Recognition of a DUF4440 domain-containing protein by a nanobody

The site on this DUF4440 domain-containing protein mixes aliphatic and aromatic side chains with polar groups and exposed backbone. A binder must cover the nonpolar surface while compensating the polar groups for any water it displaces. Here the structures are computed, and every statement about binding rests on calculation rather than experiment.

Target sequence: MPGTDHGIVRDVLDEWKAGIDAHDPARVAAVFTDDAVFQGLHPYTVGRDGVFAYYDGQPQGLTVTYRVEEVRRPADGVLLGYGRADFTRADGTMIPLMLGVVVIHTGDGWRIQQYQVSAVPS

Starting nanobody: QVQLVESGGGSVQPGGSLRLSCVVSGYTSDNYTVGWFRQVPGKGLEWVSGINWLMGGKYYADSVKGRFTISQDNAKNTVYLQMNSLKPEDTAMYYCAAGEYGWKDASEYDYWGKGTQVTVSS

A model of the two together, with the target as the first chain:
Amino acid sequence: MPGTDHGIVRDVLDEWKAGIDAHDPARVAAVFTDDAVFQGLHPYTVGRDGVFAYYDGQPQGLTVTYRVEEVRRPADGVLLGYGRADFTRADGTMIPLMLGVVVIHTGDGWRIQQYQVSAVPS
Amino acid sequence: QVQLVESGGGSVQPGGSLRLSCVVSGYTSDNYTVGWFRQVPGKGLEWVSGINWLMGGKYYADSVKGRFTISQDNAKNTVYLQMNSLKPEDTAMYYCAAGEYGWKDASEYDYWGKGTQVTVSS
């Protein structure tokens, strides 16, 4: 069901958002698999330690909103999510990014195994 | 064209403080990282700290975490490195560098300053 797949991706991204909004990098890292390929606005890293370090380094008061535009199910237990992530700094500066994720079903639930953003001119 | 100019180096006693400045001009993208690297003569470059200009993410090598603080002043196009609790092993030529996707490897940075000397000795 397309709505169910969108719901799974949104549930995962809601946890990711909650960790970012709370400035809780351990909570953000827990949304990822232990082998996740992660590319924020820097060269990629592998594993939860890189996710932790990236979000630990973000400025206080950073928040994010997102919109899921596309979801695909290429295999059982695998979802592709694509959309927009708009980060807002405490001073109101908004940073719009395109976001792509691969979400996989693990024994402990759905987790992000690949994360990639690109910055776009506004 | 992109130019980086460091300043603020000097000589201090162990336990002292210095603030380095890196003025960045001519960069056409807002999505770049300013990195600080240091070098002892005859040794390779060591990554010290970095800041993503757009998002404001801040990152530190383990050897300086808790002692050094990186920051930005967008109005002055300047990145600062506040160095507290300086040790003799912090003695080096300090360079700032800029690259669109720079992280911890010097090869990821396209533009370099000429360096500023920091000397910590009793």
């Amino acid at each position: 069901m397309p709505g169910t797949d969108h719901g799974i991706v949104r549930d995962v991204l809601d946890e990711w958002k909650a960790g970012i909004d709370a400035h809780d990098p351990a909570r953000v890292a827990a949304v990822f698999t232990d082998d996740a390929v992660f590319q924020g606005l820097h060269p990629y890293t592998v594993g939860r330690d890189g996710v932790f370090a990236y979000y630990d380094g973000q400025p206080q008061g950073l928040t994010v909103t997102y919109r899921v535009e596309e979801v695909r199910r290429p295999a059982d237990g695998v979802l592709l999510g694509y959309g927009r992530a708009d980060f807002t700094r405490a001073d109101g500066t908004m940073i719009p990014l395109m976001l792509g994720v691969v979400v996989i079903h693990t024994g402990d639930g759905w987790r992000i195994q690949q994360y990639q953003v690109s910055a776009v001119p506004s | 064209q992109v130019q980086l100019v460091e300043s603020g180096g000097g000589s201090v006693q162990p336990g002292g403080s210095l603030r380095l400045s890196c003025v960045v001009s001519g960069y056409t993208s807002d999505n770049y990282t300013v990195g600080w690297f240091r070098q002892v003569p005859g040794k390779g470059l060591e990554w010290v700290s970095g800041i993503n200009w757009l998002m404001g993410g801040k990152y530190y090598a383990d050897s300086v975490k808790g002692r050094f603080t990186i920051s930005q002043d967008n109005a002055k196009n300047t990145v600062y490195l506040q160095m507290n609790s300086l040790k003799p092993e912090d003695t080096a030529m300090y360079y700032c560098a800029a690259g669109e996707y720079g992280w911890k490897d010097a090869s990821e940075y396209d533009y370099w300053g000429k360096g500023t000397q920091v000397t910590v000795s009793s």

Numbering runs sequentially along each chain and follows no antibody convention. At the start, nanobody CDR2 residues Leu54, Met55 and Tyr59 lie against the target, Asn52, Lys58 and Tyr59 form hydrogen bonds to it, and Trp103 of CDR3 rests on target His42 and Pro43. All mutations are in the nanobody. Each mutant is made from, and compared with, the best design so far, called the template.

1. Asn31His/Gly57Ser/Tyr59Gln makes predicted binding much weaker. In the template, nanobody Tyr59 lies against target Tyr54 and Gly57 and hydrogen-bonds to target Gln58, whereas the other two positions only graze the surface. The mutant cannot be placed reliably. Loss of the tyrosine is a plausible cause, though it is not tested alone.

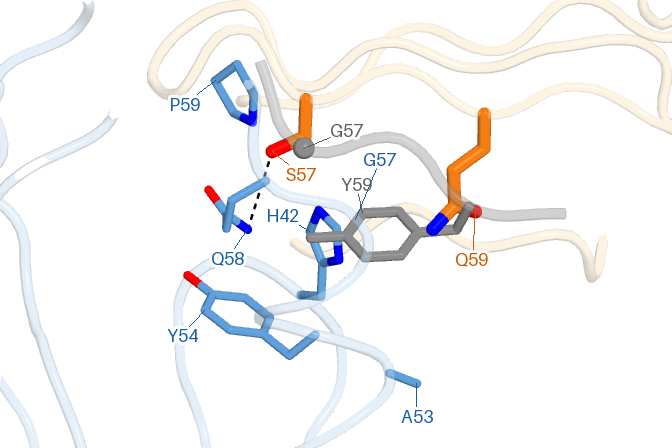
Nanobody Tyr59Gln and Gly57Ser near target Tyr54, Gly57 and Gln58, with old side chains in gray, new ones in orange and target residues in blue. Throughout, dashed lines are the polar contacts of just the one model drawn; a bond that most other predictions lack is treated as absent in the text.

2. Thr33Ser leaves computed binding about the same, and the template is kept. Neither residue makes a lasting contact from this CDR1 position, so the methyl group that distinguishes them appears to matter little.

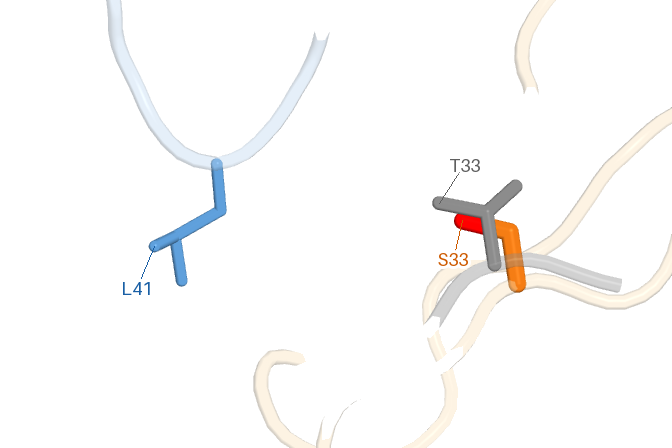
Nanobody Thr33Ser, shown with target Leu41.

3. With Gly56Phe/Gly102Ser, predicted affinity is far lower. Nanobody Gly56 lightly brushes target Gly57, Pro59 and Arg89, as nanobody Gly102 does target His42 and Pro43. No dependable model of the mutant complex emerges. Glycine fits tight spaces and adopts backbone angles unfavorable to other residues, and either property may be needed here.

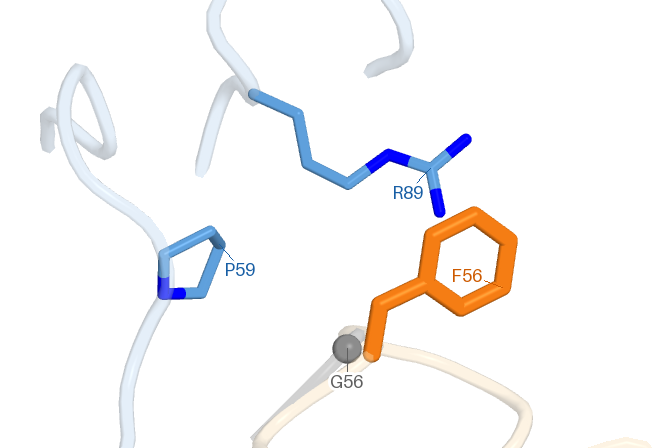
Nanobody Gly56Phe beside target Pro59 and Arg89.

4. Met55Ser is predicted to diminish binding greatly. The methionine sits in a hydrophobic patch formed by target Leu41, Leu62, Phe87 and Ile95, and without it the nanobody's placement becomes uncertain. Serine is probably too short and polar to cover that patch. This single mutation identifies nanobody position 55 as an anchor of the modelled interface.

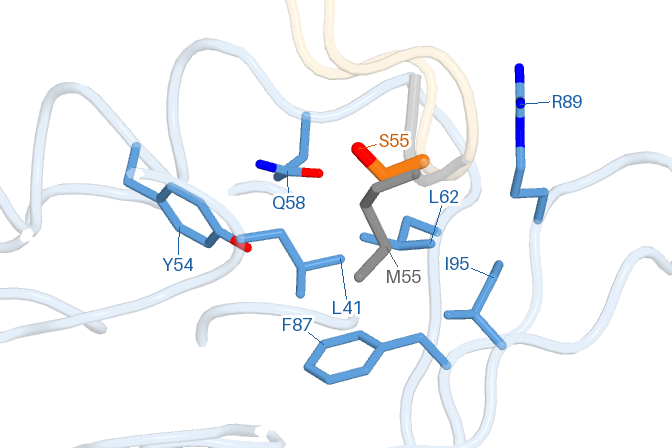
Nanobody Met55Ser, overlaid on the template's pose, among target Leu41, Leu62, Phe87 and Ile95.

5. Gly57Ser alone has no appreciable effect on predicted binding and is not adopted. Serine, like glycine, just skims target Gly57, Gln58 and Pro59. This tolerance suggests that the loss in mutant 1 comes from its other mutations.

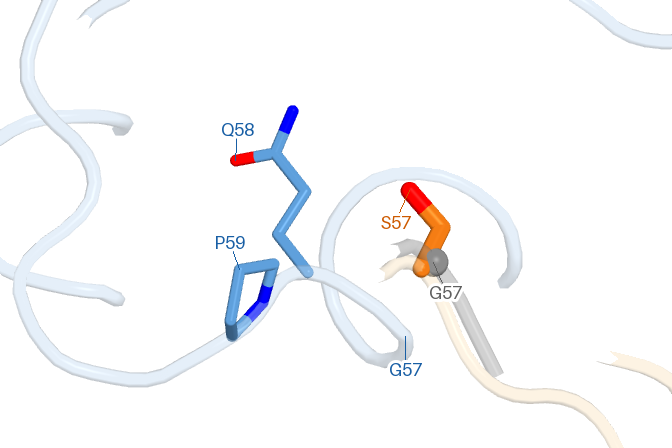
Nanobody Gly57Ser opposite target Gly57, Gln58 and Pro59.

6. For Asn52Ser/Met55Trp, computed binding goes up, and the mutant becomes the template. Nanobody Trp55 keeps the contacts with target Leu41, Leu62 and Phe87, gives up Ile95 and reaches Tyr54, Tyr55 and Gln58. Nanobody position 52 exchanges a hydrogen bond to the target Leu41 backbone for a glancing contact with His42, and the bond from nanobody Tyr59 to target Gln58 also disappears. The broad indole ring may bury enough surface to outweigh these losses, but the effects of the two mutations are not separated.

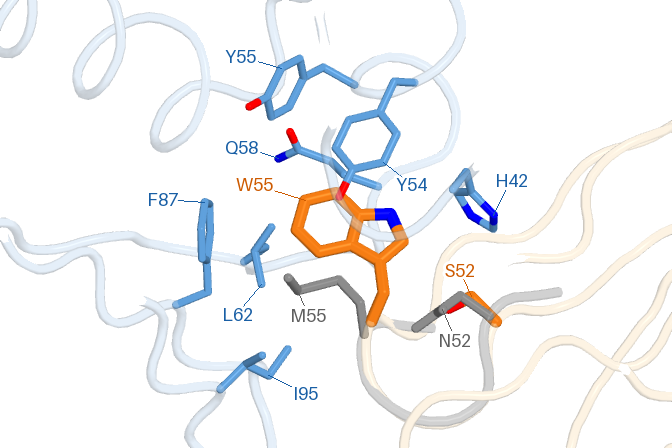
Nanobody Met55Trp and Asn52Ser with target His42, Tyr54, Tyr55, Gln58, Leu62 and Phe87.

7. Tyr101Gly is predicted to boost binding and is carried forward. The tyrosine in CDR3 scarcely reaches target Pro43, whereas the glycine forms a hydrogen bond from its backbone to target His42. Removing a bulky, little-used side chain probably lets the loop bring its main chain into bonding position.

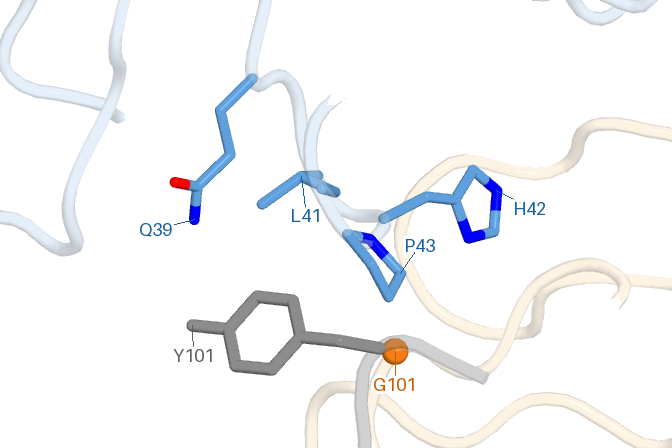
Nanobody Tyr101Gly near target Leu41, His42 and Pro43.

8. Leu54Val/Gly57Ser/Glu108Gln gives much lower predicted affinity. In the template, nanobody Leu54 rests on target Leu41 and Ile95, and nanobody Glu108 on target Pro43. The mutant has no well-defined bound arrangement. Since Gly57Ser is tolerated in mutant 5, the shorter reach of valine and the loss of the glutamate charge are the likelier causes.

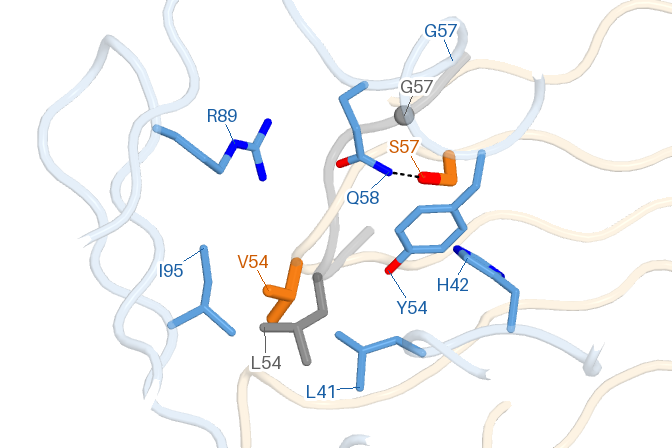
Nanobody Leu54Val and Gly57Ser with target Leu41, Gly57, Gln58 and Ile95.

9. Computed binding goes down sharply with Asn31Ser/Gly56Asp. Nanobody Asp56 does meet target Arg89, an apparently complementary pairing of charges. However, nanobody Ser31 lacks the asparagine's hydrogen bond to the target Leu41 backbone, and the backbones of nanobody Trp53 and Gly101 lose their bonds to target Arg89 and His42, respectively. The new contact seems a poor return for this wider disruption.

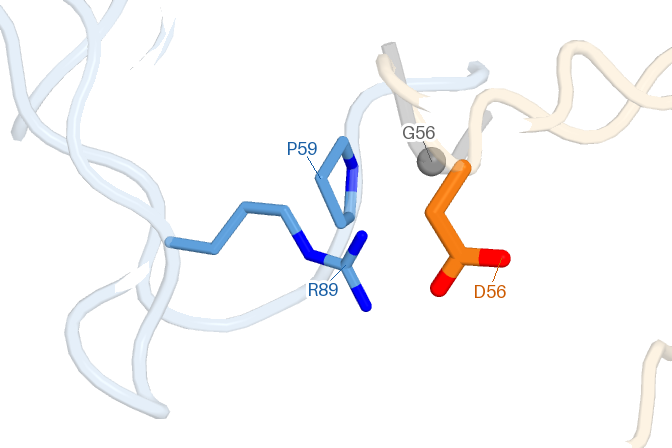
Nanobody Gly56Asp beside target Pro59 and Arg89.

10. In Gly56Asn/Tyr59Leu/Glu108Ser, predicted binding is far weaker. The mutations replace a glycine near target Pro59 and Arg89, remove a tyrosine that covers target Tyr54 and hydrogen-bonds to its backbone, and shorten the side chain lying on target Pro43. Leucine is hydrophobic but offers neither ring nor hydroxyl. The modelled complex is too uncertain to show which change matters most.

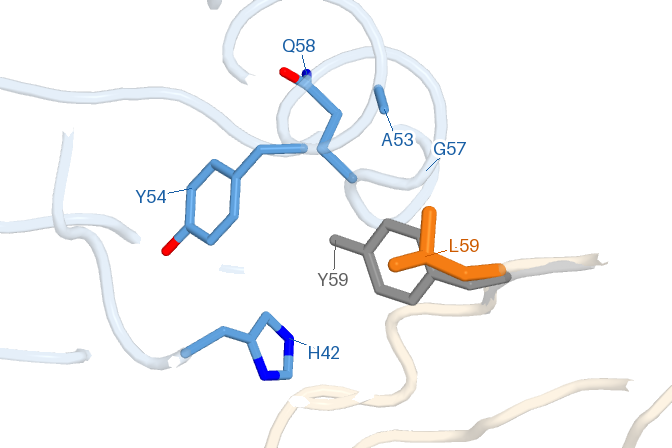
Nanobody Tyr59Leu, overlaid on the template's pose, near target His42, Tyr54 and Gly57.

11. Tyr59Ile/Gly101Leu lowers predicted affinity by a large margin. Nanobody Ile59 keeps none of the tyrosine's contacts with target Tyr54 and Gly57, and nanobody Leu101 merely grazes target Pro43. Backbone hydrogen bonds from nanobody positions 101 and 102 to target His42 vanish, as does the contact of nanobody Glu108 with target Pro43. Restoring bulk at position 101 may displace CDR3, although the missing tyrosine could contribute as much.

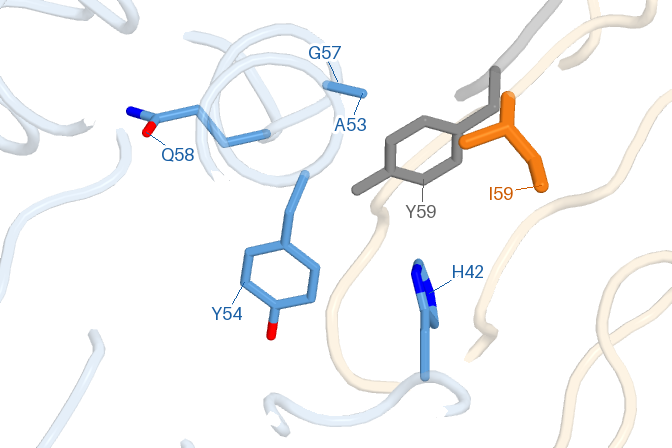
Nanobody Tyr59Ile with target His42, Tyr54 and Gly57.

12. Leu54Gly sends computed binding steeply down. It deletes the side chain that covers target Leu41 and Ile95, and no trustworthy bound orientation remains. Lost hydrophobic burial, perhaps together with a looser CDR2, would explain the result, and lost burial would also fit mutant 8.

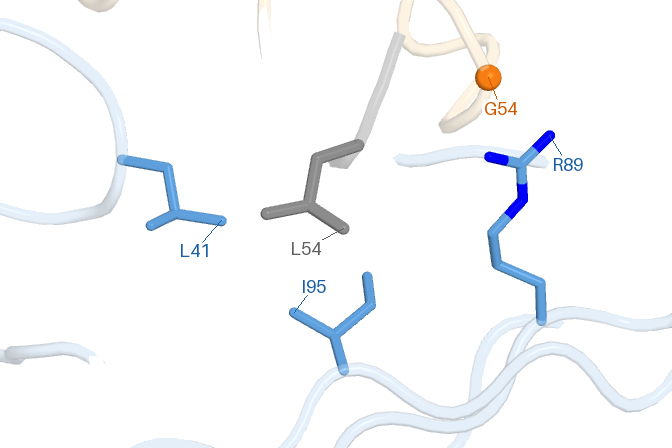
Nanobody Leu54Gly, overlaid on the template's pose, with target Leu41, Arg89 and Ile95.

13. Thr33Ser/Lys104Met/Asp105Lys has higher predicted affinity and becomes the template. Nanobody position 33 brushes target His42 both before and after, Met104 gains a faint contact with target Ala53, and nanobody position 105 stays clear of the target. Elsewhere, nanobody Trp103 now lies against target Tyr54. The mutations may help seat this tryptophan, but their own contacts do not explain the gain.

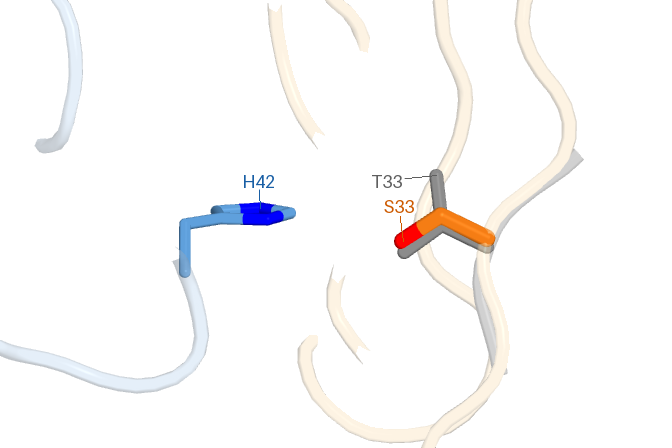
Nanobody Thr33Ser near target His42.

14. Predicted binding is weaker for Ser33Thr/Trp55Met/Gly57Ser. Nanobody Met55 retains target Leu62 and Phe87 and adds Ile95 and a backbone hydrogen bond to Arg89, but no longer covers target Leu41, Tyr54, Tyr55 or Gln58. Nanobody Trp53 loses its own backbone bond to that arginine. The other two exchanges hardly alter their contacts and are neutral in the starting design, so loss of the indole is the probable cause.

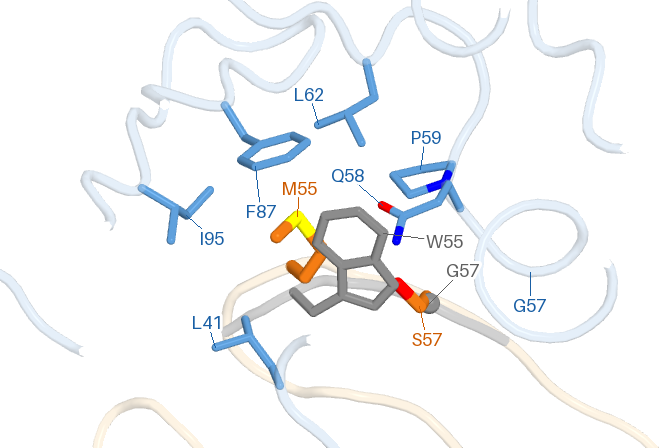
Nanobody Trp55Met and Gly57Ser with target Leu41, Gln58, Leu62, Phe87 and Ile95.

15. Glu108Tyr is predicted to diminish binding. Both side chains rest on target Pro43, but the bonding around target His42 changes: nanobody Ser52 gains close contact and a hydrogen bond, while nanobody Gly101 and Gly102 lose their backbone bonds. The bulkier tyrosine may shift CDR3, at a cost that the serine does not repay.

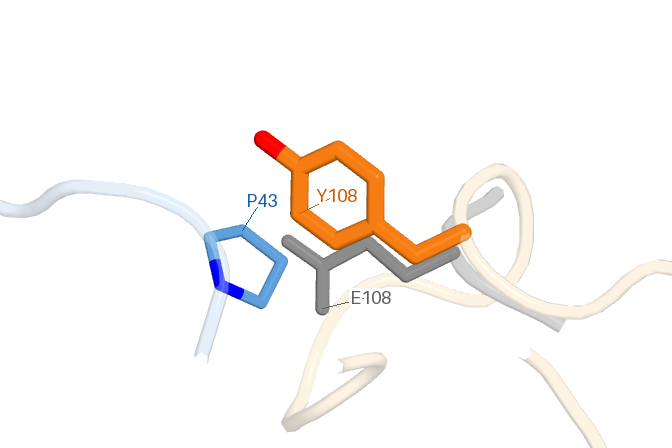
Nanobody Glu108Tyr beside target Pro43.

16. With Trp55Phe/Tyr59Met, computed binding goes far down. Phenylalanine is smaller than the indole that spans the hydrophobic patch, and methionine lacks both the ring that meets target His42, Tyr54 and Gly57 and the tyrosine's hydroxyl. The mutant's contacts cannot be assigned with confidence, but hydrophobicity alone appears insufficient in at least one of these positions.

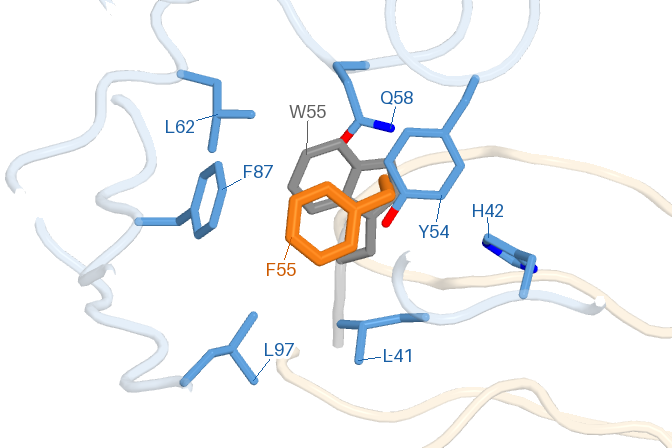
Nanobody Trp55Phe among target Leu41, Tyr54, Gln58, Leu62 and Phe87.

17. Ser52Val/Trp55Lys/Gly56Pro results in much weaker predicted binding. Lysine brings a charge to the position that fills the hydrophobic patch, proline restricts the backbone near target Pro59 and Arg89, and valine adds a branched group near target His42. Any of these could unsettle CDR2, and no reliable complex is available to distinguish them.

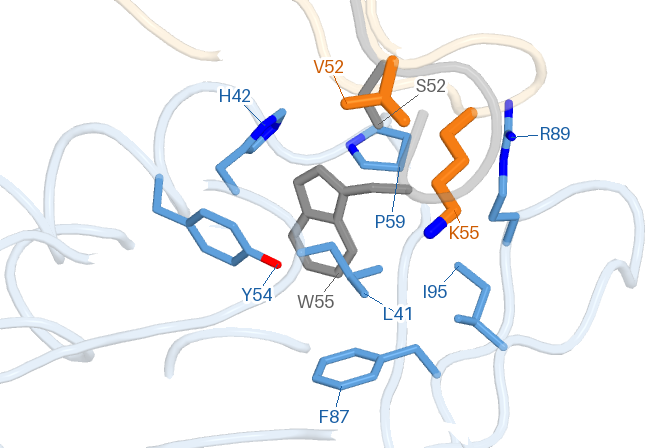
Nanobody Trp55Lys and Ser52Val, overlaid on the template's pose, with target Leu41, His42, Tyr54 and Phe87.

The best design is mutant 13, which carries Thr33Ser/Asn52Ser/Met55Trp/Tyr101Gly/Lys104Met/Asp105Lys relative to the start. Its predicted binding is much stronger than that of the starting nanobody, and its interface is modelled with confidence.

Final sequence: QVQLVESGGGSVQPGGSLRLSCVVSGYTSDNYSVGWFRQVPGKGLEWVSGISWLWGGKYYADSVKGRFTISQDNAKNTVYLQMNSLKPEDTAMYYCAAGEGGWMKASEYDYWGKGTQVTVSS

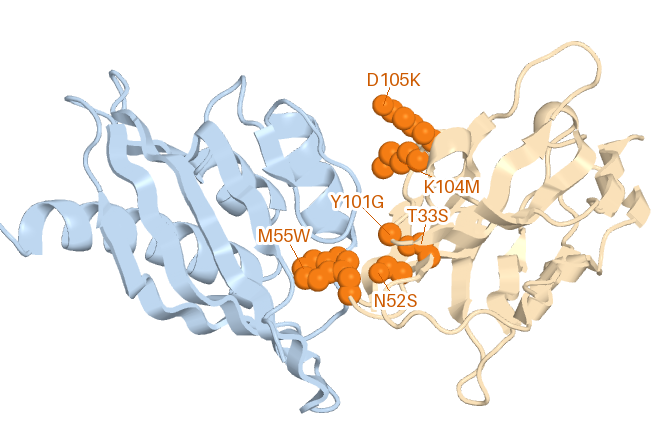
The whole final complex, with the target in pale blue, the nanobody in pale orange and side chains that differ from the start as orange spheres.

In CDR2, the predictions favor large side chains of particular shapes. Nanobody Trp55 spans target Leu41, Tyr54, Tyr55, Gln58, Leu62 and Phe87, nanobody Leu54 covers target Ile95, and nanobody Tyr59 offers target Tyr54 both a ring and a hydrogen bond. The main chain supplies further polar partners, with nanobody Trp53 and Leu54 bonding to target Arg89, and nanobody Lys58 to target Gly57.

In CDR3, they favor glycines at 101 and 102, whose backbones bond to target His42. These are supported by nanobody Trp103, against target His42, Thr45, Ala53 and Tyr54, and by nanobody Glu108, against target Pro43.

The predictions argue against very small residues at nanobody positions 54 and 55 and against tyrosine at 108. Bulk at 101 is also disfavored, as is replacing Gly56, Tyr59 or Gly102, although those three are changed only in combination with other mutations. Overall, the models favor a binder that covers the hydrophobic patch broadly while keeping its backbone close to target His42 and Arg89.